# Nanobody substitutions at a short-chain dehydrogenase surface

The target was a short-chain dehydrogenase from a bacterium of the Terrabacteria group. The site combined basic side chains, a loop bearing aromatic residues and a largely hydrophobic helical patch.

Target sequence: MQLTGSSALITGSTSGIGRAIAEAYGREGAHVLVAGRDADRAQQVVDTITDAGGRATALIADLATAQGVTHLLDAARPHGPVDILVNNAGSYPFMSTLDTDEFTFDATMHLNVRVPFLLTAAIAPAMAQRGRGRVINISSIAAHLGGATWPLYGASKAALEHLTKSWAAEFGSAGVNVNAIAPGPTRTPGTAPMGTTLDDFTSTFPAGRPGTPEEVAGAAVYLAGPQASFLHGTTIVIDGGRLATV

Starting nanobody (VHH) sequence: QVQLQESGGGLVQAGGSLRLSCAASGRTIADFNMGWFRQAPGKEREFVAAILNIFGVTYDADSVKGRFAISRDNAKNTVYLQMNSLKPEDTAVYYCAAADPDDAVTTESEYLYWGQGTQVTVSS

Predicted complex (target, then binder):
């Protein structure tokens, strides 16, 4: 168990990649703070972790609201210091520039950039005072590859990757490792109805298939663990070879 | 929070067509997988169709395949259900719903936000 004695706060951990990270951290001995806006879904993840012999607590906040970060931090405080922060909650607007209104722009930048910024500002200084900590930002290969349908989404994730580098410079000497993961196309329950469409799209990647949330979670375990102490400000791309080849 | 409002229901003869609309407010539908469900009198609510946020991929229940088409207009923040070749068995209250992108789209419990429904009645 690589994470025994650590407390991990994972935003957006009631589904998809965030849930897979939460469950993997629970298996590694962490106390998992499962964050989401729906109490029943957060409790289902908590139950899955505790049924497997782990420790988890549900924290309910809607990070899309102006008060959401404050509400989440208040909910987390009774459970002790946060040793691992995973900034996973996000907005995924796949839309052209012409189709994007100011409301969508502001909502995307809020969830994908402002929320990670404010959570890190509240949590990372205390990690630095304790001389240890991990901040893991969930980005996307959309930050690395331009596309007509993700100008805003990709820009928001590129901003988060820049913050990863800046926070590594700011907190790294105090023993806080700040890194990112950039997943490619990933098979989730939400994409299951795509069937062969997702498979056809990814068939030309070196891996020849979409990834799984569990494959992304493996990198999150590594980045949180003792073997990653020399990683500062890097992004681990997990995309089946999409970016590396033509 | 997203609020969903369906419209476009009504009475139609068998073989006819209707288009349902689902107007969203509070958040962009581009952030969600969007779905339509229906509930006939005395029956459980059942999946009809979904449109994924990624690439706009659609999925239809077998009972409506080839007859119904879900679509979205992100600029209007609206989801549509085009219903053609309507049958009396399609008579139901139709609900629009939104789920996070990583959630299953055919499972009612994965949908976080729901409209109030619009009645569709198909006469024989």

All structures and binding outcomes described here came from a predictive model, not from measurement. Numbering was sequential along each chain, with no antibody scheme applied. Every substitution was in the binder, and each mutant was compared with the template, the best design up to that point.

## The hydrophobic patch and the basic edge

The mutant carrying p.Arg27Val and p.Ile54Leu was far more likely to bind, by the model, and became the template. In CDR1, Arg27 had lain near target Arg37, whereas valine grazed target Phe103, probably relieving charge repulsion. In CDR2, residue 54 moved from target Phe94 to Met194, and binder Asn53 took up contact with Phe94. Binder Thr28 gained a hydrogen bond to target Thr104, while Gln1 lost one to target Asp62. Neither substitution was tested alone.

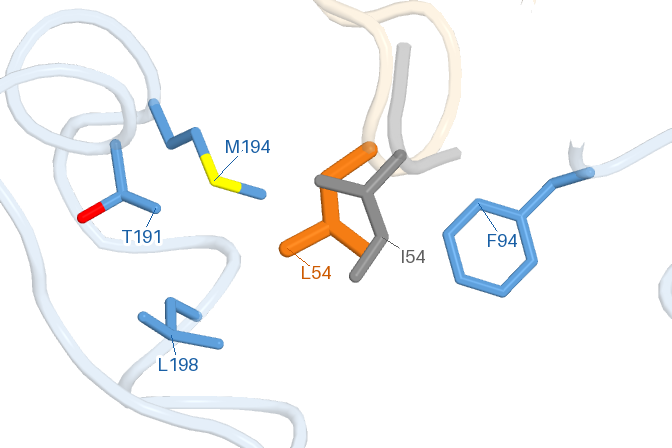
The p.Ile54Leu substitution near target Phe94 and Met194, with the old side chain gray, the new one orange and target residues blue. Only one of the repeated predictions is pictured each time, with dashes for its possible hydrogen bonds; the text follows the consensus of the predictions, so the two can differ.

In CDR3, p.Tyr113Ser was predicted to weaken binding and was dropped. Tyrosine had hydrogen-bonded to target Arg37. Serine kept a hydroxyl but made no stable contact, presumably being too short.

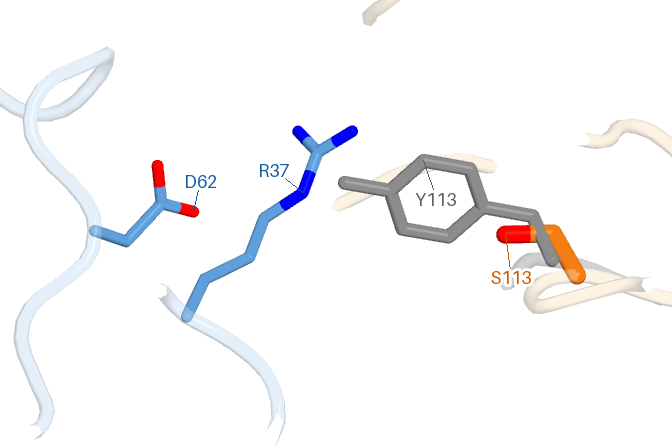
The p.Tyr113Ser substitution near target Arg37 and Asp62.

Together, p.Leu52Arg and p.Asp102Asn were computed to be strongly unfavorable and were rejected. The model found no reliable placement for this mutant. In the template, Leu52 lay against target Pro193 and Met194, a nonpolar surface likely to suit arginine poorly. Asp102 met target Gly16 and Thr188, and its backbone hydrogen bond with target Gly190 should have been equally available to asparagine.

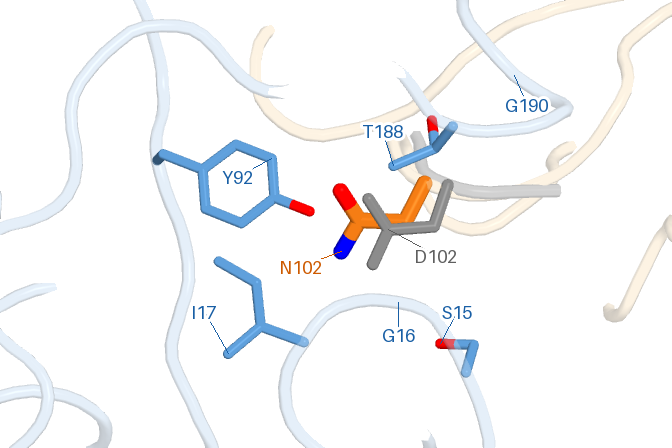
The p.Asp102Asn substitution, overlaid on the template's pose, near target Gly16, Thr188 and Gly190.

## CDR1 beside target Ser91 and Phe103

The p.Asp31Ser substitution was predicted to strengthen binding and was carried forward. Aspartate had rested on target Ser91 and bonded to the backbone of target Tyr92, whereas serine hydrogen-bonded to Ser91. A small, neutral hydroxyl may have been cheaper to bury than a carboxylate.

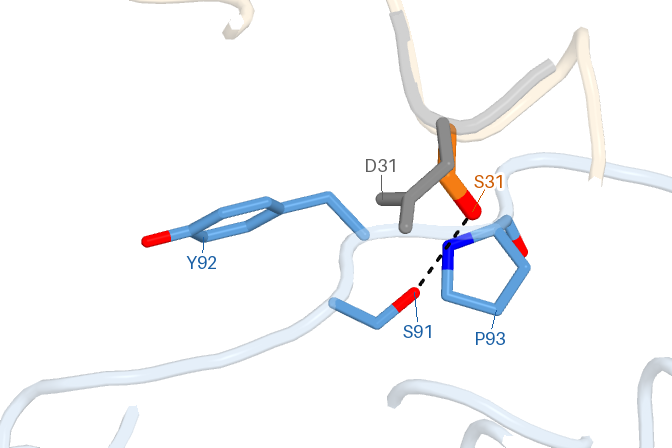
The p.Asp31Ser substitution beside target Ser91, Tyr92 and Pro93.

With p.Gly26Asp, predicted binding was essentially unchanged, and the template was retained. Both residues only brushed target Phe103, which offered the added charge no complementary partner.

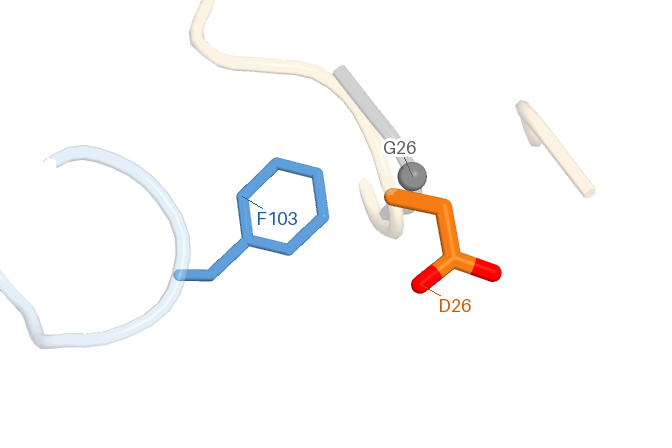
The p.Gly26Asp substitution beside target Phe103.

Combining p.Ile29Val with p.Ser31Asp gave a mutant less likely to bind, by the model, and it was set aside. Neither residue at position 29 made a lasting target contact. Aspartate again replaced the hydrogen bond to target Ser91 with one to the Tyr92 backbone, and binder Thr28 and Asn74 gained contact with target Met95. The result agreed with the earlier preference for serine, although valine may have contributed.

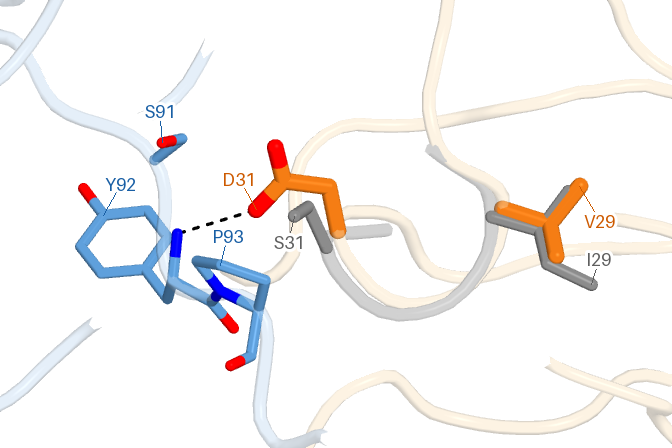
The p.Ser31Asp and p.Ile29Val substitutions, with target Ser91, Tyr92 and Pro93.

## CDR3 and the neighboring loops

The pair p.Asp100Tyr and p.Leu112Trp was predicted to weaken binding greatly and was discarded. No dependable pose emerged. Asp100 had formed a salt bridge with target Arg37, which tyrosine could not reproduce. Leu112 had only skimmed target Arg37, Asp38 and Arg41, and tryptophan may have crowded this charged edge.

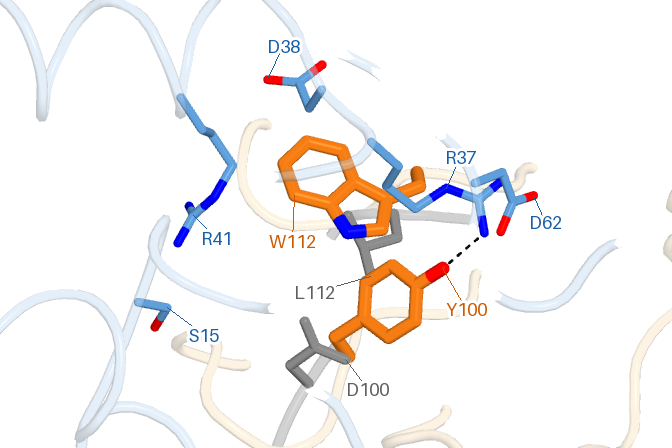
The p.Leu112Trp and p.Asp100Tyr substitutions near target Arg37, Asp38 and Arg41.

The p.Pro101Gln substitution was computed to be unfavorable and was not kept. Both residues lay against target Tyr92, so the contacts did not explain the difference. Proline may have helped hold CDR3 in shape.

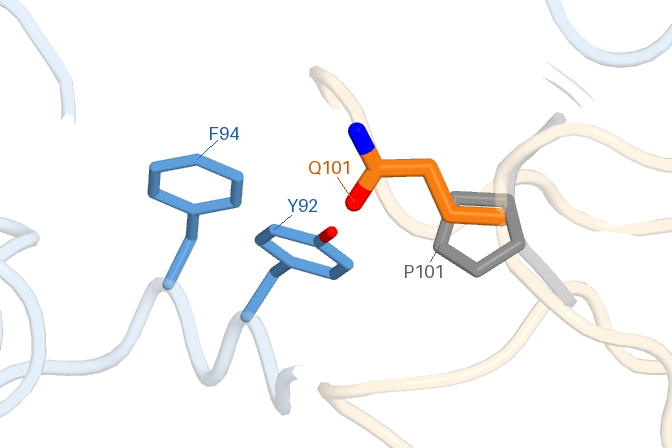
The p.Pro101Gln substitution beside target Tyr92 and Phe94.

A mutant with p.Asn53Ser and p.Asp100Asn was much less likely to bind, by the model, and was rejected. Asn53 had bonded to the backbone of target Tyr92 and rested on Phe94, but serine merely grazed Tyr92. Asn100 lost the salt bridge with target Arg37 despite resembling aspartate in shape, suggesting a need for the charge. Binder Phe55 also lost contact with target Thr197.

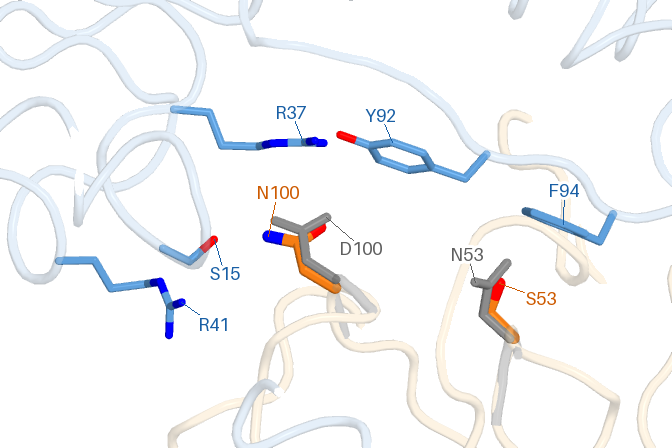
The p.Asn53Ser and p.Asp100Asn substitutions near target Arg37, Tyr92 and Phe94.

In CDR1, p.Ala30Leu with p.Asn33Leu was computed to be highly unfavorable and was dropped. The model could not place the mutant with confidence. Ala30 had sat against target Met95, and Asn33 had lightly touched target Gly190. Leucine may have been too bulky at the first position or too nonpolar at the second.

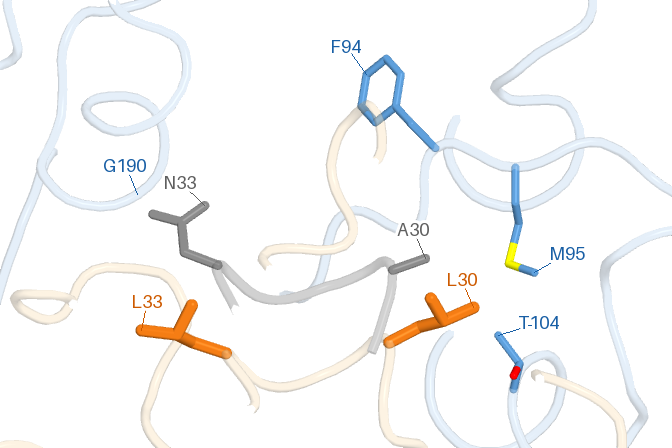
The p.Ala30Leu and p.Asn33Leu substitutions near target Met95 and Gly190.

The combination of p.Gly26Phe, p.Ala99Val and p.Val105Pro was computed to be favorable and became the template. Phenylalanine settled against target Phe103, which glycine had scarcely reached. Pro105 kept valine's contact with target Pro193 and added Gly190, while residue 99 remained without a stable target contact. Binder Asn33 gained a hydrogen bond to the target Gly190 backbone, and binder Val57 reached target Thr197. Closer packing and a stiffer CDR3 were plausible causes, but no single substitution could be credited.

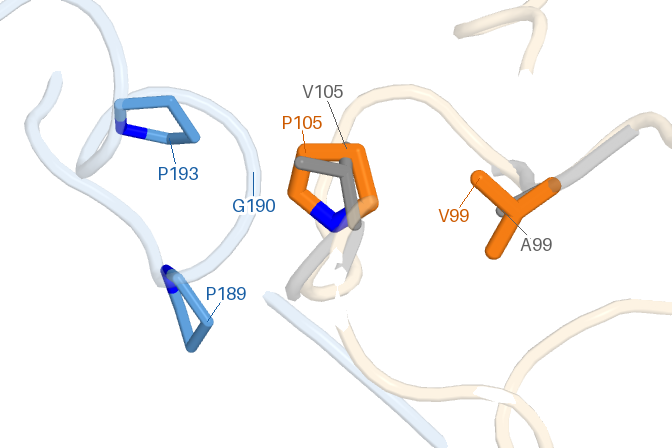
The p.Val105Pro and p.Ala99Val substitutions, with target Pro189, Gly190 and Pro193.

## The target Ser91–Phe94 loop and its flanks

Jointly, p.Phe26Val, p.Ser31Arg and p.Asp103Tyr were predicted to weaken binding sharply and were not adopted. Valine kept only marginal contact with target Phe103. Arg31 lost the hydrogen bond to target Ser91 and brought positive charge near target Arg37. Tyr103 bonded to the target Thr14 backbone and lay against Ser15 and Arg41, but gave up aspartate's salt bridge with Arg41. The new contacts apparently did not offset these losses.

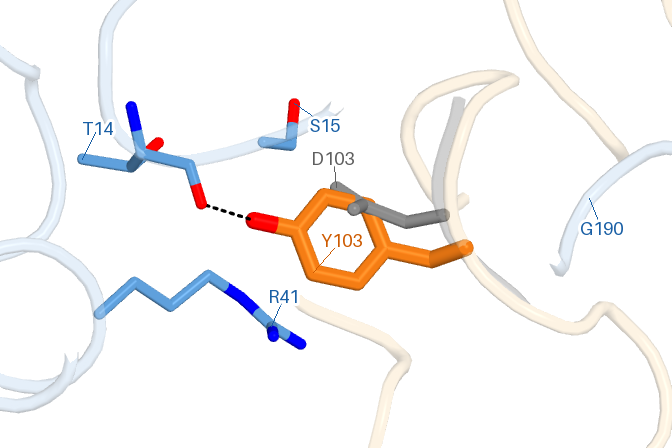
The p.Asp103Tyr substitution near target Thr14, Ser15 and Arg41.

The mutant bearing p.Asn53His and p.Asp100Ala was less likely to bind, by the model, and was discarded. Histidine preserved the bond to the target Tyr92 backbone and the Phe94 contact, and added packing against Tyr92. Alanine lost the salt bridge with target Arg37, the likelier cause, since every mutant lacking Asp100 fared worse. Binder Asn33 also lost its bond to target Gly190.

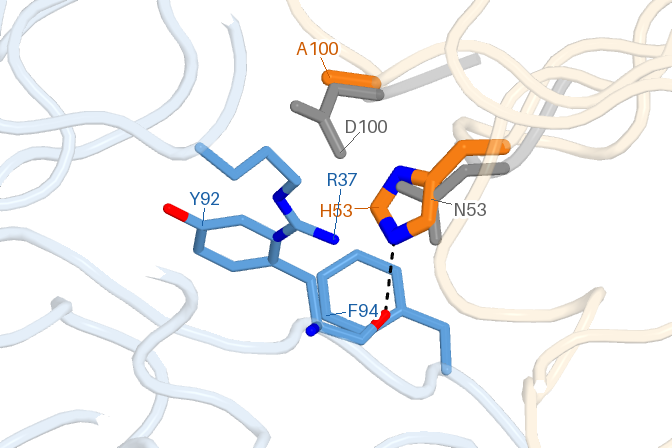
The p.Asn53His and p.Asp100Ala substitutions near target Arg37, Tyr92 and Phe94.

The set of p.Ser31Asn, p.Phe32Gln and p.Leu54Met was computed to be very unfavorable and was rejected. Asn31 kept the bond to target Ser91 and added contacts with Pro93 and the Tyr92 backbone. Met54 touched target Thr191 as well as Met194. These gains did not explain the outcome. Residue 32 had no stable target contact in either form, but phenylalanine may have supported CDR1 internally.

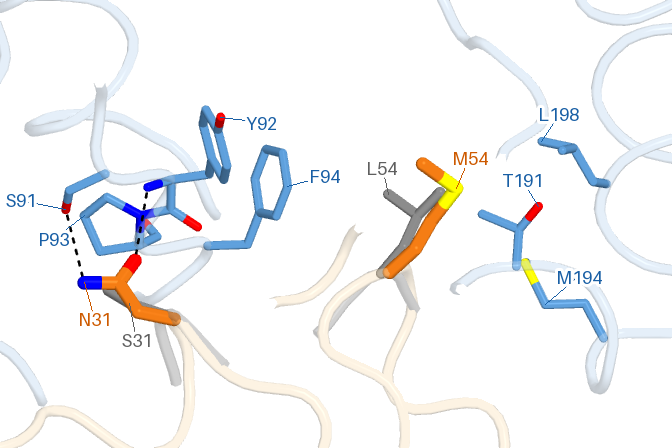
The p.Ser31Asn and p.Leu54Met substitutions near target Ser91, Tyr92, Thr191 and Met194.

Pairing p.Ser31Arg with p.Phe55Asn made binding far less likely, by the model, and the mutant was dropped. Its pose was uncertain. Phe55 had covered target Met194, Thr197 and Phe201, a patch poorly matched to a small amide. Arginine replaced the serine bonded to target Ser91 and may again have been repelled by target Arg37.

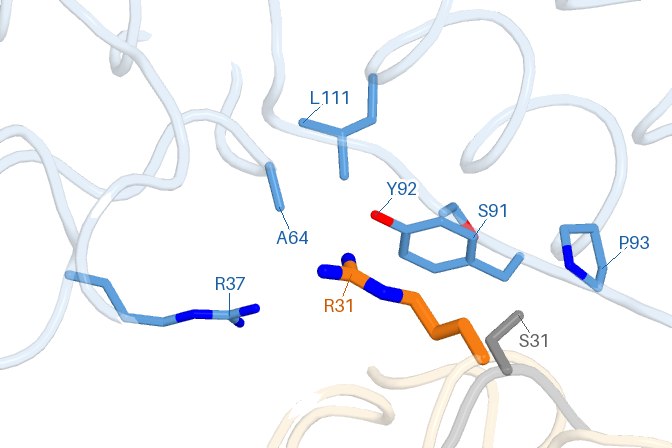
The p.Ser31Arg substitution near target Arg37, Ser91 and Tyr92.

The p.Phe26Leu substitution was computed to be about neutral, and phenylalanine was kept. Both side chains rested on target Phe103, suggesting that this contact did not require an aromatic ring.

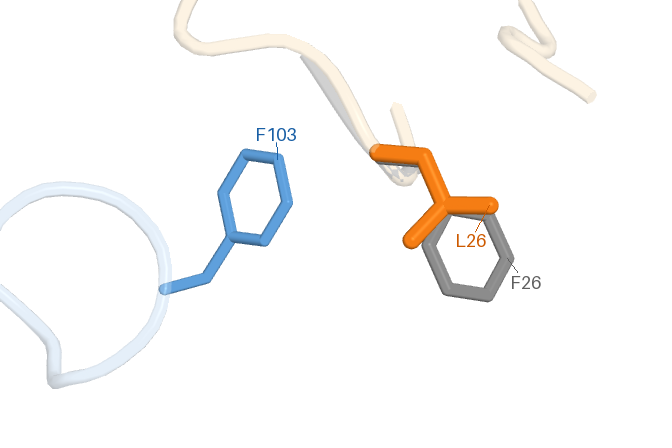
The p.Phe26Leu substitution beside target Phe103.

## The interface as a whole

The best design carried p.Gly26Phe, p.Arg27Val, p.Asp31Ser, p.Ile54Leu, p.Ala99Val and p.Val105Pro. It was far more likely to bind than the starting nanobody, by the model, and its interface was predicted with confidence.

Final sequence: QVQLQESGGGLVQAGGSLRLSCAASFVTIASFNMGWFRQAPGKEREFVAAILNLFGVTYDADSVKGRFAISRDNAKNTVYLQMNSLKPEDTAVYYCAAVDPDDAPTTESEYLYWGQGTQVTVSS

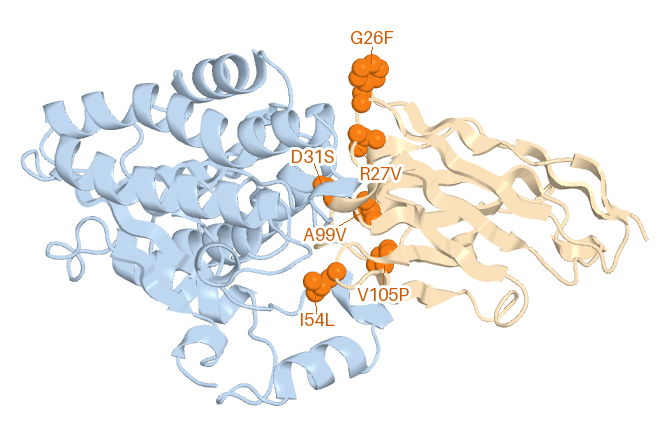
The final complex, with the target pale blue, the binder pale orange and side chains differing from the start as orange spheres.

The predictions favored an acidic CDR3 facing the target's arginines, with binder Asp100 and Tyr113 engaging Arg37, and binder Asp103 and Glu110 engaging Arg41. They favored hydrophobic binder residues at 52, 54, 55 and 57 over target Met194, Thr197 and Phe201, and phenylalanine or leucine at 26 against target Phe103. Along the target's Ser91–Phe94 loop, the preferred binder residues were a small, neutral Ser31, a hydrogen-bonding Asn53 and Pro101. Binder Asn33 and Pro105 met target Gly190.

The predictions disfavored shortening binder Tyr113, replacing Pro101 with glutamine and restoring aspartate at 31. On evidence from combined substitutions only, they also argued against positive charge near target Arg37, loss of the CDR3 salt bridges, polar residues on the hydrophobic patch, leucines at binder positions 30 and 33, and replacement of binder Phe32.